Mutating a helical minibinder against a DUF3168 protein

The target is a DUF3168 domain-containing protein from Anaerolineae, and the sequence used may be one domain of it. The site is built mostly from strands, with hydrophobic side chains interspersed among arginines and glutamates. The chemical problem is to cover the nonpolar patches without stranding a charge or setting it against its like.

Target sequence: MADFRIGTSQANMTNIELLTVPLPVPRSIFREYAEIVTAASGRAYGRGLPVCKWTFAILTYAQRQQLKSYCAGLSAVVYIRTLANDDQYYNYRAIMHWPIEEERDPSKRRDRLEFEIEFTHLEKL

Starting binder: SSPESEEERRRRREERERRLLRQLDEADAGYFRKVTEIHEKVESGELSEEEGERKLEEAERAYKEEVEPLVEELQAD

Backbone model:
């Protein structure tokens, strides 16, 4: 059962499928380390705070506006629950980044296609 | 008082967000350089694995202490 959540605080995180304007279950990617640093030997090391990305194949404009309500500017601090690499869901404080580009559906111009939200600087709660 | 226009408020908010995000990028970059340096010193033998691990823990702690107030300031928006 998918358990993706978002909120403005840890206490008010809500499953995105249960928001006032329900969102679909996203495709998600979780990176345990923000960066891979490579030493002179060529050996790679993971470092930094985790990053995750949610991708929605299609969002209606109403769904986009529901998601935008968490990110008034270019970015915002949010509280999310997302799937990690051990196939378990965990809660994080994160920086949510609104996408720089939004692809529109050619026939339903207000719908967004392949809508990606990136969350950085994840701190496990 | 003279109300600030909606566009002026938006521009000011965006400028602050960009500044804070730039500061976060700088903190990240500095941390990644430090981590790279430590790993290279361990691989060369300049540091033992135990010394390297201790320095990595110190670097991570300093990084988190630098990041936390920036995230808190961004959240206050």
């Amino acid at each position: 059962m998918a358990d993706f959540r978002i909120g403005t605080s840890q206490a008010n995180m809500t499953n995105i499928e249960l928001l006032t304007v329900p969102l679909p279950v996203p495709r998600s990617i979780f990176r345990e380390y923000a960066e891979i640093v490579t030493a002179a030997s060529g050996r790679a090391y993971g470092r930094g705070l985790p990053v995750c990305k949610w991708t929605f194949a299609i969002l209606t404009y109403a769904q986009r506006q529901q998601l935008k309500s968490y990110c008034a500017g270019l970015s915002a601090v949010v509280y999310i629950r997302t799937l990690a690499n051990d196939d378990q869901y965990y809660n994080y404080r994160a920086i949510m980044h609104w996408p720089i580009e939004e692809e529109r559906d050619p026939s339903k111009r207000r719908d967004r296609l392949e809508f990606e939200i990136e969350f950085t600087h994840l701190e496990k709660l | 008082s003279s109300p600030e226009s909606e566009e002026e408020r938006r521009r000011r908010r965006e400028e602050r967000e960009r500044r804070l995000l730039r500061q976060l990028d700088e903190a990240d970059a500095g941390y990644f350089r430090k981590v790279t340096e430590i790993h290279e010193k361990v691989e060369s033998g300049e540091l033992s694995e135990e010394e390297g691990e201790r320095k990595l823990e110190e670097a991570e702690r300093a990084y988190k202490e630098e990041v936390e107030p920036l995230v808190e300031e961004l959240q206050a928006d």

The binder has 77 residues and meets the target with two helices. All structures here are models, and every change in binding comes from prediction, with no measurement behind it. Mutations always refer to the binder. Each variant is compared with its parent, the best design up to that point.

Variant 1. E68L and L74F together are predicted to be severely damaging. In the parent, binder E68 forms a salt bridge with target R93, and binder L74 rests against target V77 and I95. The variant has no reliable pose, so its contacts cannot be read. Leucine cannot pair with arginine, and phenylalanine may be too bulky for the valine–isoleucine patch, but the two effects cannot be separated. The starting design remains the parent.

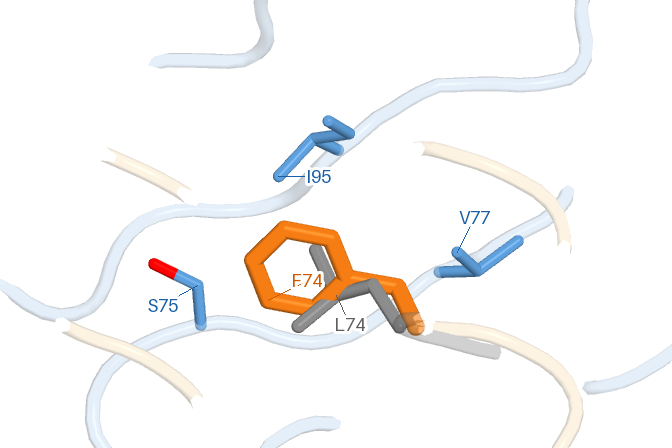
Binder L74F beside target S75, V77 and I95, with the old side chain gray, the new one orange and target residues blue. The close-ups each come from a single predicted structure, whose polar contacts are dashed; the text counts only contacts that most of the models share.

Variant 2. With F32N, T36D and E68S, the modelled interface improves. Binder F32 lies across target E35, R47 and G48, whereas the smaller asparagine keeps only R47. Binder T36 merely grazes target V37, but aspartate gains a hydrogen bond to target Y45 and a salt bridge with target R47. Serine at 68 gives up the salt bridge to target R93 while removing a negative charge from beside target E123. Elsewhere, binder V35 gains contact with target Y45 and binder K64 with target L49, while binder E17 leaves target G73. Better charge matching is a plausible explanation, though no mutation is isolated. All three are carried forward.

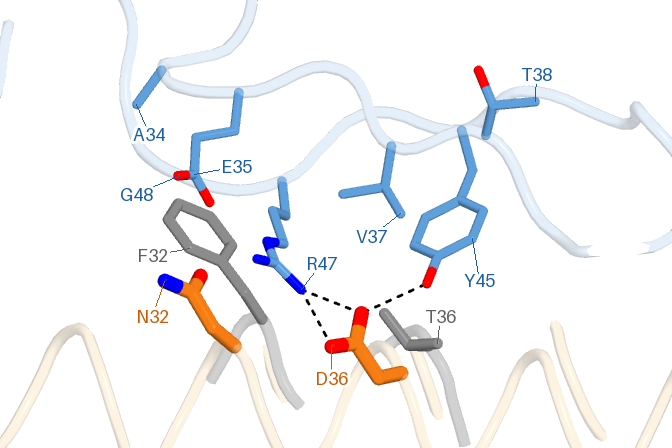
Binder F32N and T36D with target E35, V37, Y45, R47 and G48.

Variant 3. Y31F, V35T and V71S give a large predicted loss. Binder Y31 sits against target R47 and G48, and phenylalanine retains only R47. Threonine at 35 trades valine's packing on target Y45 and R47 for a hydrogen bond to R47. Serine at 71 only brushes target V77 and R93, which valine covers. Each mutation reduces packing, and the new hydrogen bond apparently does not compensate. Variant 2 stays the parent.

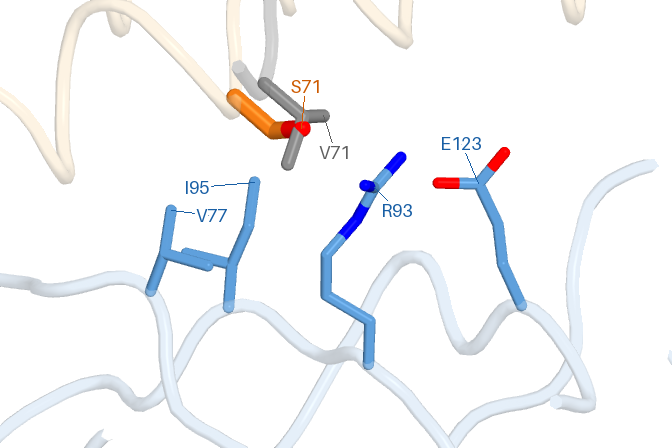
Binder V71S near target V77, R93, I95 and E123.

Variant 4. Under Y63L and K64I, the modelled interface deteriorates sharply. Binder Y63 and K64 both lean on target L49 in the parent, and the variant cannot be placed with confidence. Two aliphatic side chains might seem suited to a leucine, but isoleucine is branched near the backbone and lacks lysine's reach and charge. The pair is dropped, with neither mutation singled out.

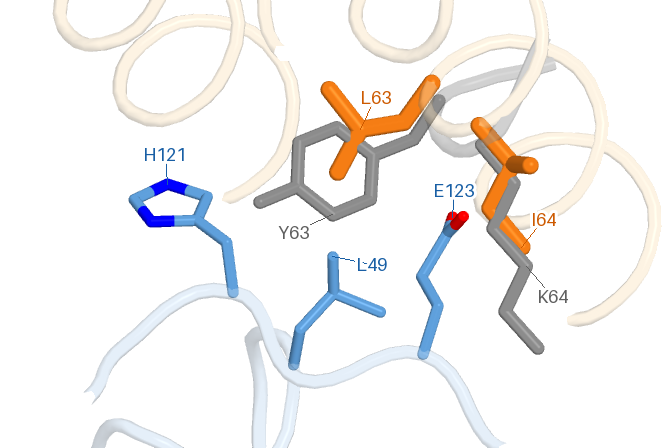
Binder Y63L and K64I, laid onto the parent's pose, near target L49, H121 and E123.

Variant 5. E43D with E72T is predicted to be advantageous. The shorter aspartate at binder position 43 keeps the hydrogen bond to target S41 and adds a salt bridge with target R43. At binder position 72, glutamate's salt bridge with target R93 becomes a hydrogen bond from threonine. Binder S68 also gains hydrogen bonds to target R93 and E123. Short polar side chains may fit this arginine–glutamate pair better than a long acid, although the gain could come from either mutation. This variant becomes the parent.

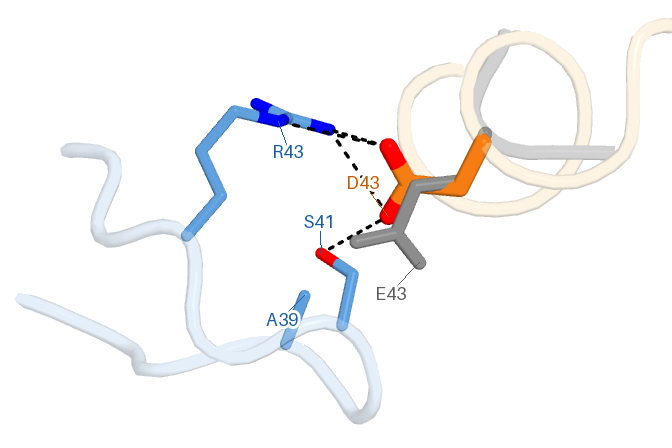
Binder E43D beside target A39, S41 and R43.

Variant 6. The combination of E17F, L24F and D43N brings a large predicted loss. In the parent, binder E17 lightly touches target S75, binder L24 meets target H121, and binder D43 bonds to target S41 and R43. No dependable pose emerges for the variant. The aromatic rings may crowd the interface, and asparagine cannot form a salt bridge, but the cause is unresolved. Variant 5 is retained.

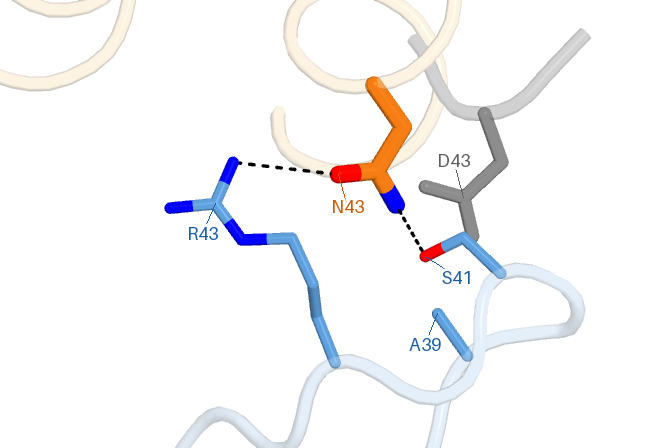
Binder D43N with target A39, S41 and R43.

Variant 7. L21M, L24I and Y63L produce a predicted gain. Binder L21 has no consistent partner, while the longer, flexible methionine reaches target I95. Isoleucine at 24 still contacts target H121, and leucine at 63 still contacts target L49. Binder Y31 adds a hydrogen bond to the backbone of target G48, and binder V71 now also covers target I95. A closer hydrophobic fit is the likely reason. Since Y63L is acceptable here, suspicion for variant 4 shifts toward K64I. All three mutations enter the new parent.

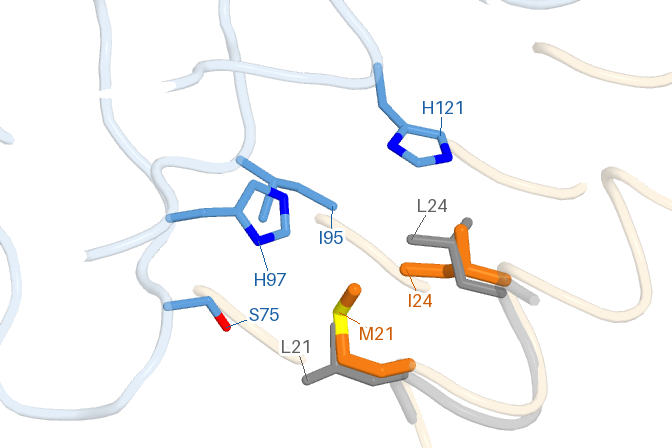
Binder L24I and L21M among target S75, I95, H97 and H121.

Variant 8. E17I, N32S and K64Y are predicted to be strongly damaging as a set. Binder E17 now hydrogen-bonds to the backbone and side chain of target S75, which an isoleucine side chain cannot do. Binder N32 lies against target R47, and binder K64 against target L49. Serine shortens the first and tyrosine puts a rigid ring in place of the second, but the pose is too uncertain to show what matters. The parent is still variant 7.

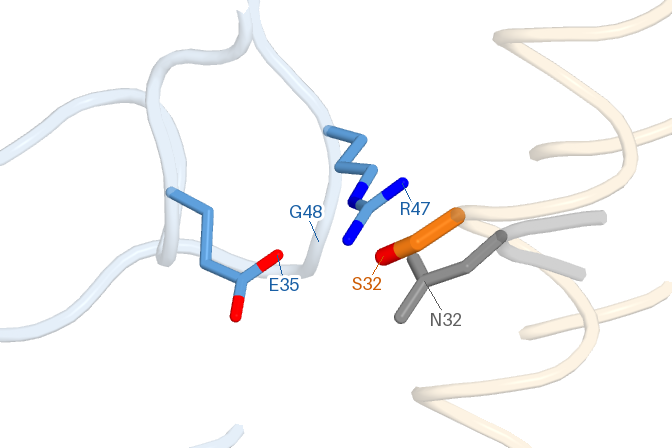
Binder N32S, superimposed on the parent's pose, with target E35, R47 and G48.

Variant 9. P3G and Q75A are predicted to be tolerated. Binder position 3 lies in a loop and has no lasting target contact with either residue. Binder Q75 rests on target V77 and Y79 and hydrogen-bonds to target Y79 and R93, while alanine keeps only V77. Those polar contacts seem to contribute little on balance, perhaps because water can replace them. With no gain, the parent is unchanged.

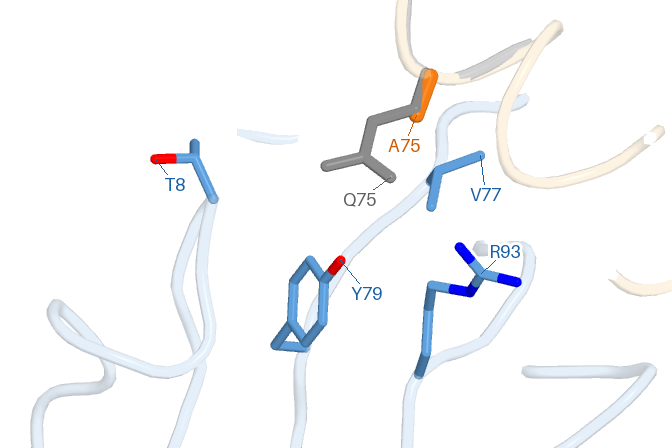
Binder Q75A near target T8, V77, Y79 and R93.

Variant 10. With L63Y, V67I and Q75A, the modelled interface deteriorates. Tyrosine at 63 contacts target L49 as leucine does, and isoleucine at 67 only skims target L49 and H121. Alanine at 75 again keeps just target V77. The hydrogen bond from binder Y31 to the backbone of target G48 disappears. Because Q75A is tolerated in variant 9, the extra bulk at 63 or 67 is the likelier cause. The mutations are discarded.

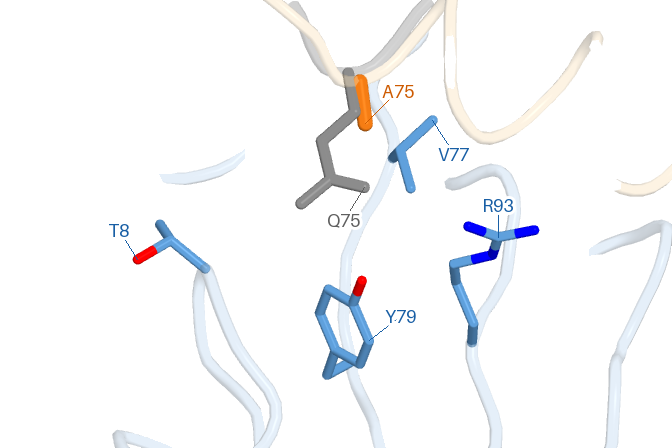
Binder Q75A alongside target T8, V77, Y79 and R93.

Variant 11. A large predicted loss follows D28N, K64L and V71E. In the parent, binder D28 hydrogen-bonds to target H121, binder K64 touches target L49, and binder V71 nestles among target V77, R93 and I95. The variant finds no convincing pose. Glutamate at 71 would put a charge against a largely nonpolar patch and near target E123, a plausible penalty, though the other mutations may share the blame. Variant 7 stays the parent.

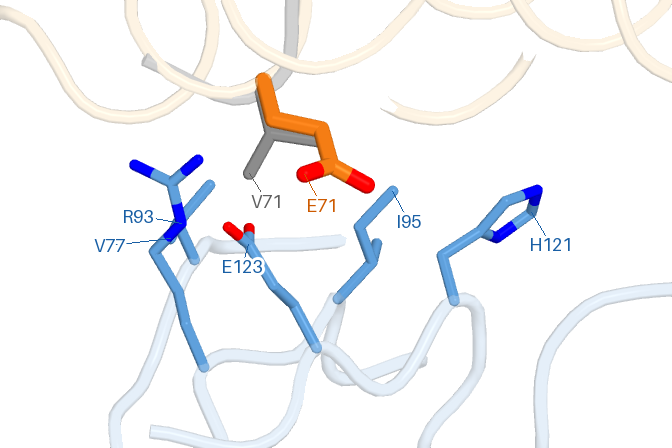
Binder V71E, laid onto the parent's pose, among target V77, R93, I95, H121 and E123.

Variant 12. D36E and K64L are predicted to be highly damaging. Binder D36 bonds to target Y45 and R47, and binder K64 lies along target L49, but the variant's placement is unreliable. Glutamate preserves the charge at 36, yet its extra methylene may misalign the carboxylate. Leucine at 64 also appears in variant 11 and could equally account for the loss. Neither is kept.

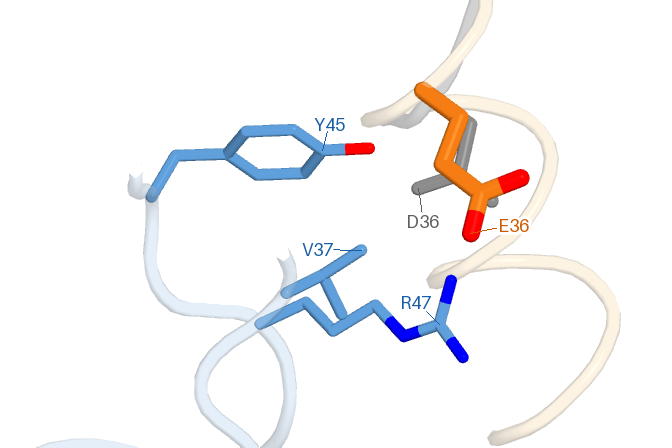
Binder D36E, overlaid on the parent's pose, with target V37, Y45 and R47.

Variant 13. N32D and L74K cause the modelled interface to deteriorate greatly. The binder adopts a different pose, in which aspartate at 32 pairs with target R43, whereas the parent's asparagine sits against target R47. Lysine at 74 has no stable contact in place of leucine's with target V77. The new salt bridge thus belongs to another arrangement and does not add to the existing interface. Losing the hydrophobic contact may help release the original pose. The parent stands.

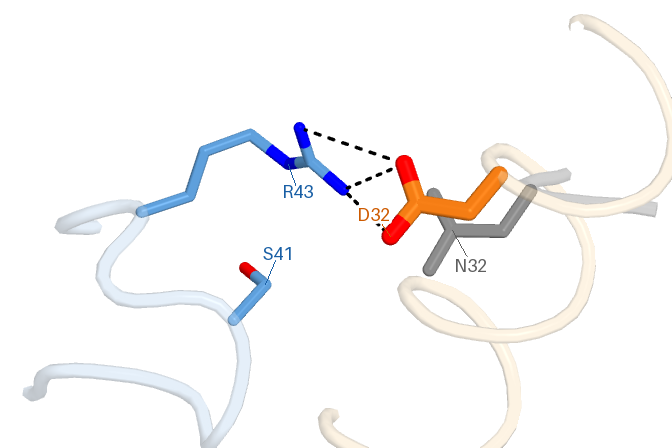
Binder N32D, with the parent laid onto the variant's pose, near target S41 and R43.

Variant 14. For E17Y, K64R and S68W, the result is a large predicted loss. Tyrosine at 17 lies against target L74 and S75, keeping a hydrogen bond to S75 but not the one to its backbone. Arginine at 64 retains target L49 and reaches target E123 and the backbone of target L122. Tryptophan at 68 replaces serine's hydrogen bonds to target R93 with packing. Binder E60 gains target L49, but binder M21 loses target I95, and binder Y31 loses its contact with target R47 and its bond to target G48. The larger side chains may make local contacts at the cost of unseating helix 1. None is carried forward.

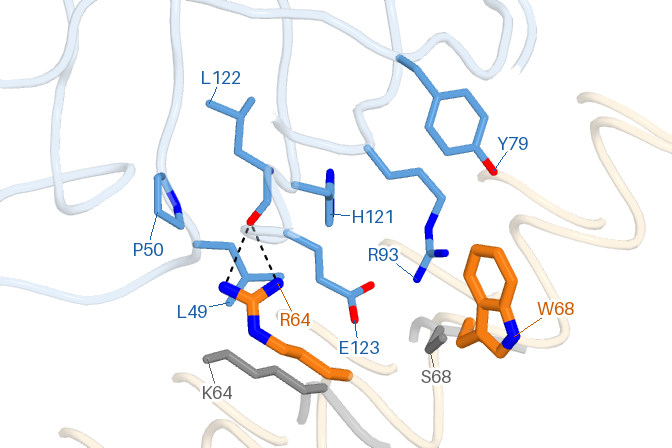
Binder S68W and K64R with target L49, R93, L122 and E123.

Variant 15. Y31R with V71A is predicted to be very damaging. Arginine at 31 makes no persistent contact, giving up tyrosine's hold on target R47 and G48, and it may be repelled by R47. Alanine at 71 scarcely reaches target V77 and R93 and leaves target I95. Binder S68 loses its backbone bond to target R93 and binder Q75 loses target Y79, although binder E17 gains a bond to the backbone of target L74. As in variant 3, positions 31 and 71 change together, so their shares are unknown. Variant 7 remains the parent.

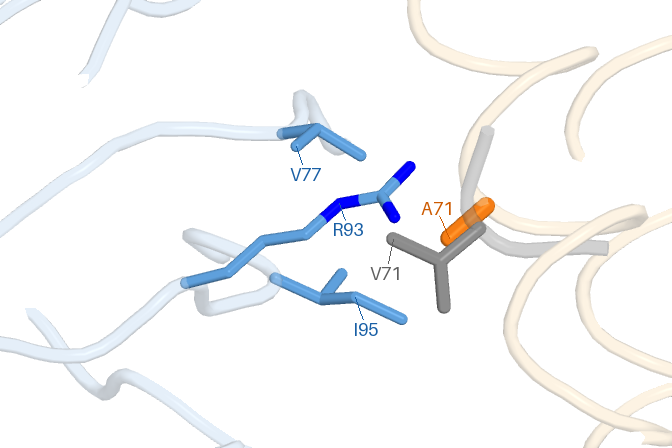
Binder V71A beside target V77, R93 and I95.

Variant 16. D28L and S68H give a predicted loss. Leucine at 28 exchanges aspartate's hydrogen bond to target H121 for contact with target L49. Histidine at 68 preserves the bonds to target R93 and also engages target E123. Meanwhile, binder I24 leaves target H121 and binder Y31 leaves target G48. The disruption clusters around position 28, suggesting that aspartate helps position helix 1, though histidine is not cleared. The pair is set aside.

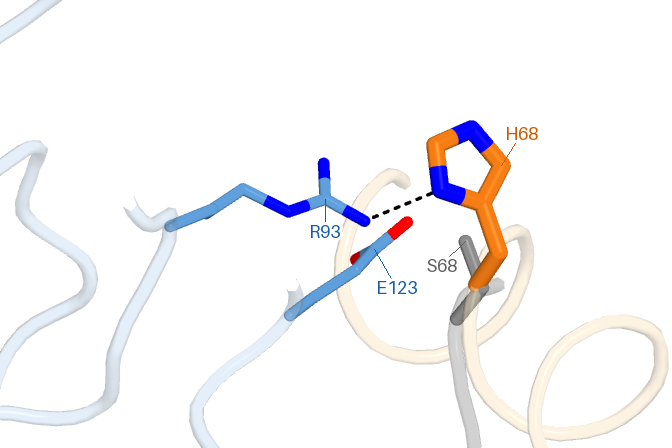
Binder S68H with target R93 and E123.

Variant 17. E17A and D43N leave the modelled interface about as favorable as the parent's. Alanine at 17 gives up the hydrogen bonds to target S75. Asparagine at 43 only grazes target S41 and R43, without aspartate's hydrogen bond or salt bridge. These contacts at opposite ends of the interface therefore look dispensable. In hindsight, the phenylalanines are the likelier problem in variant 6, and E43D may not explain the gain in variant 5. The parent is unchanged.

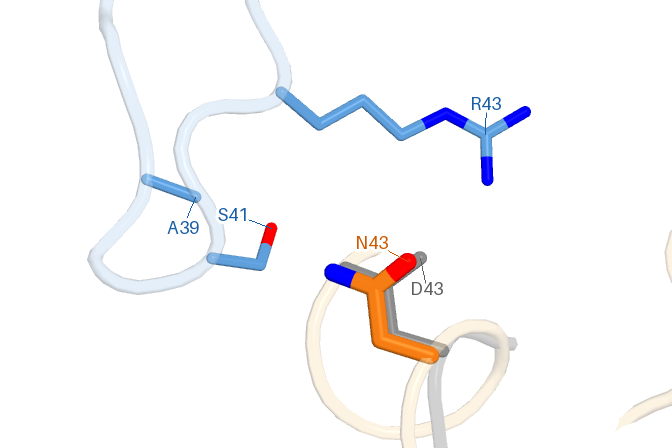
Binder D43N near target A39, S41 and R43.

Variant 18. D36E, K64E and L74R lead to a large predicted loss. The parent uses these positions to engage target Y45 and R47, target L49, and target V77, respectively, and the variant has no trustworthy pose. Glutamate at 64 reverses a charge near target E123, while arginine at 74 brings a charge to a hydrophobic patch. Both are plausible liabilities, as is the longer acid at 36. The set is rejected.

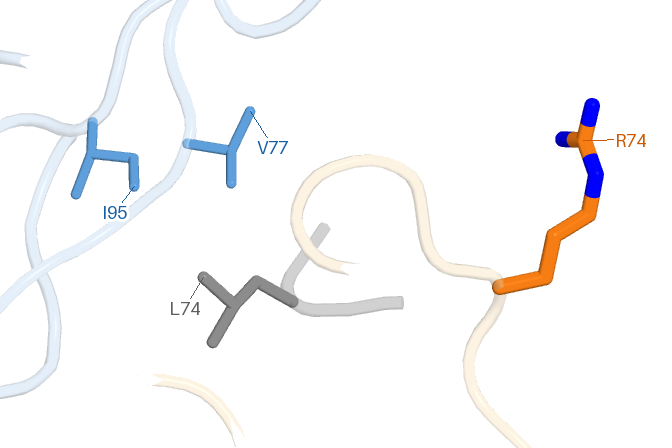
Binder L74R, laid onto the parent's pose, beside target V77 and I95.

Variant 19. V42I, E49K and Q75H are predicted to be tolerated. Isoleucine at 42 just reaches target R43, and binder position 49 has no regular target contact with either charge. Histidine at 75 keeps the packing on target V77 and Y79, trading glutamine's hydrogen bonds for one to the backbone of target T8. Binder V71 loses target I95 without an evident net cost. Position 75 again looks permissive, and the parent is retained.

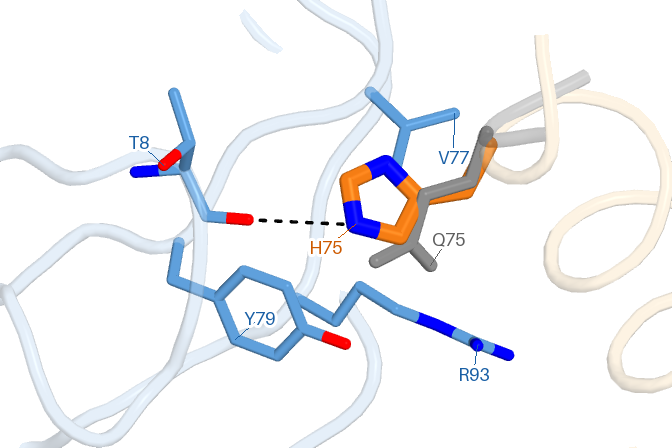
Binder Q75H with target T8, V77, Y79 and R93.

The best design overall is variant 7, which carries L21M, L24I, F32N, T36D, E43D, Y63L, E68S and E72T. Its interface is modelled with confidence and is predicted to be far better than that of the starting design.

Final binder: SSPESEEERRRRREERERRLMRQIDEADAGYNRKVDEIHEKVDSGELSEEEGERKLEEAERALKEEVSPLVTELQAD

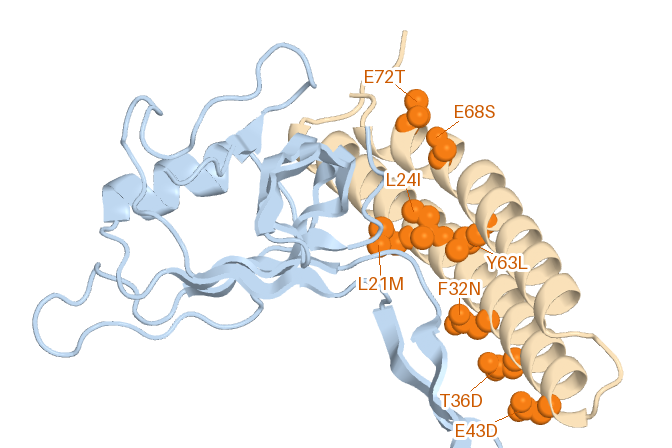
The whole final complex, with the target pale blue, the binder pale orange and side chains that differ from the start as orange spheres.

What the predictions favor against this target is closely fitted hydrophobic packing supported by short polar side chains, although each preference is inferred from grouped mutations. On helix 1, they favor binder Y31, N32, V35 and D36 around target Y45, R47 and G48: a tyrosine that bonds to the backbone, a neutral amide, a small hydrophobe and a short acid. Binder H39, never varied, also covers target Y45, while binder I24 and D28 meet target H121.

Binder M21, V71 and L74 supply moderately sized nonpolar side chains for target V77 and I95. Binder L63 and K64 cover target L49, and every variant that replaces this lysine shows a large predicted loss. Near target R93 and E123, the models favor small hydroxyl-bearing residues, binder S68 and T72. The polar contacts of binder positions 17, 43 and 75 appear optional.

The predictions argue against shrinking or charging position 71, placing a charge or an aromatic ring at 74, replacing Y31 or D28, and lengthening the acid at 36. They also disfavor bulky additions that gain local contacts while pulling binder Y31 away from target G48.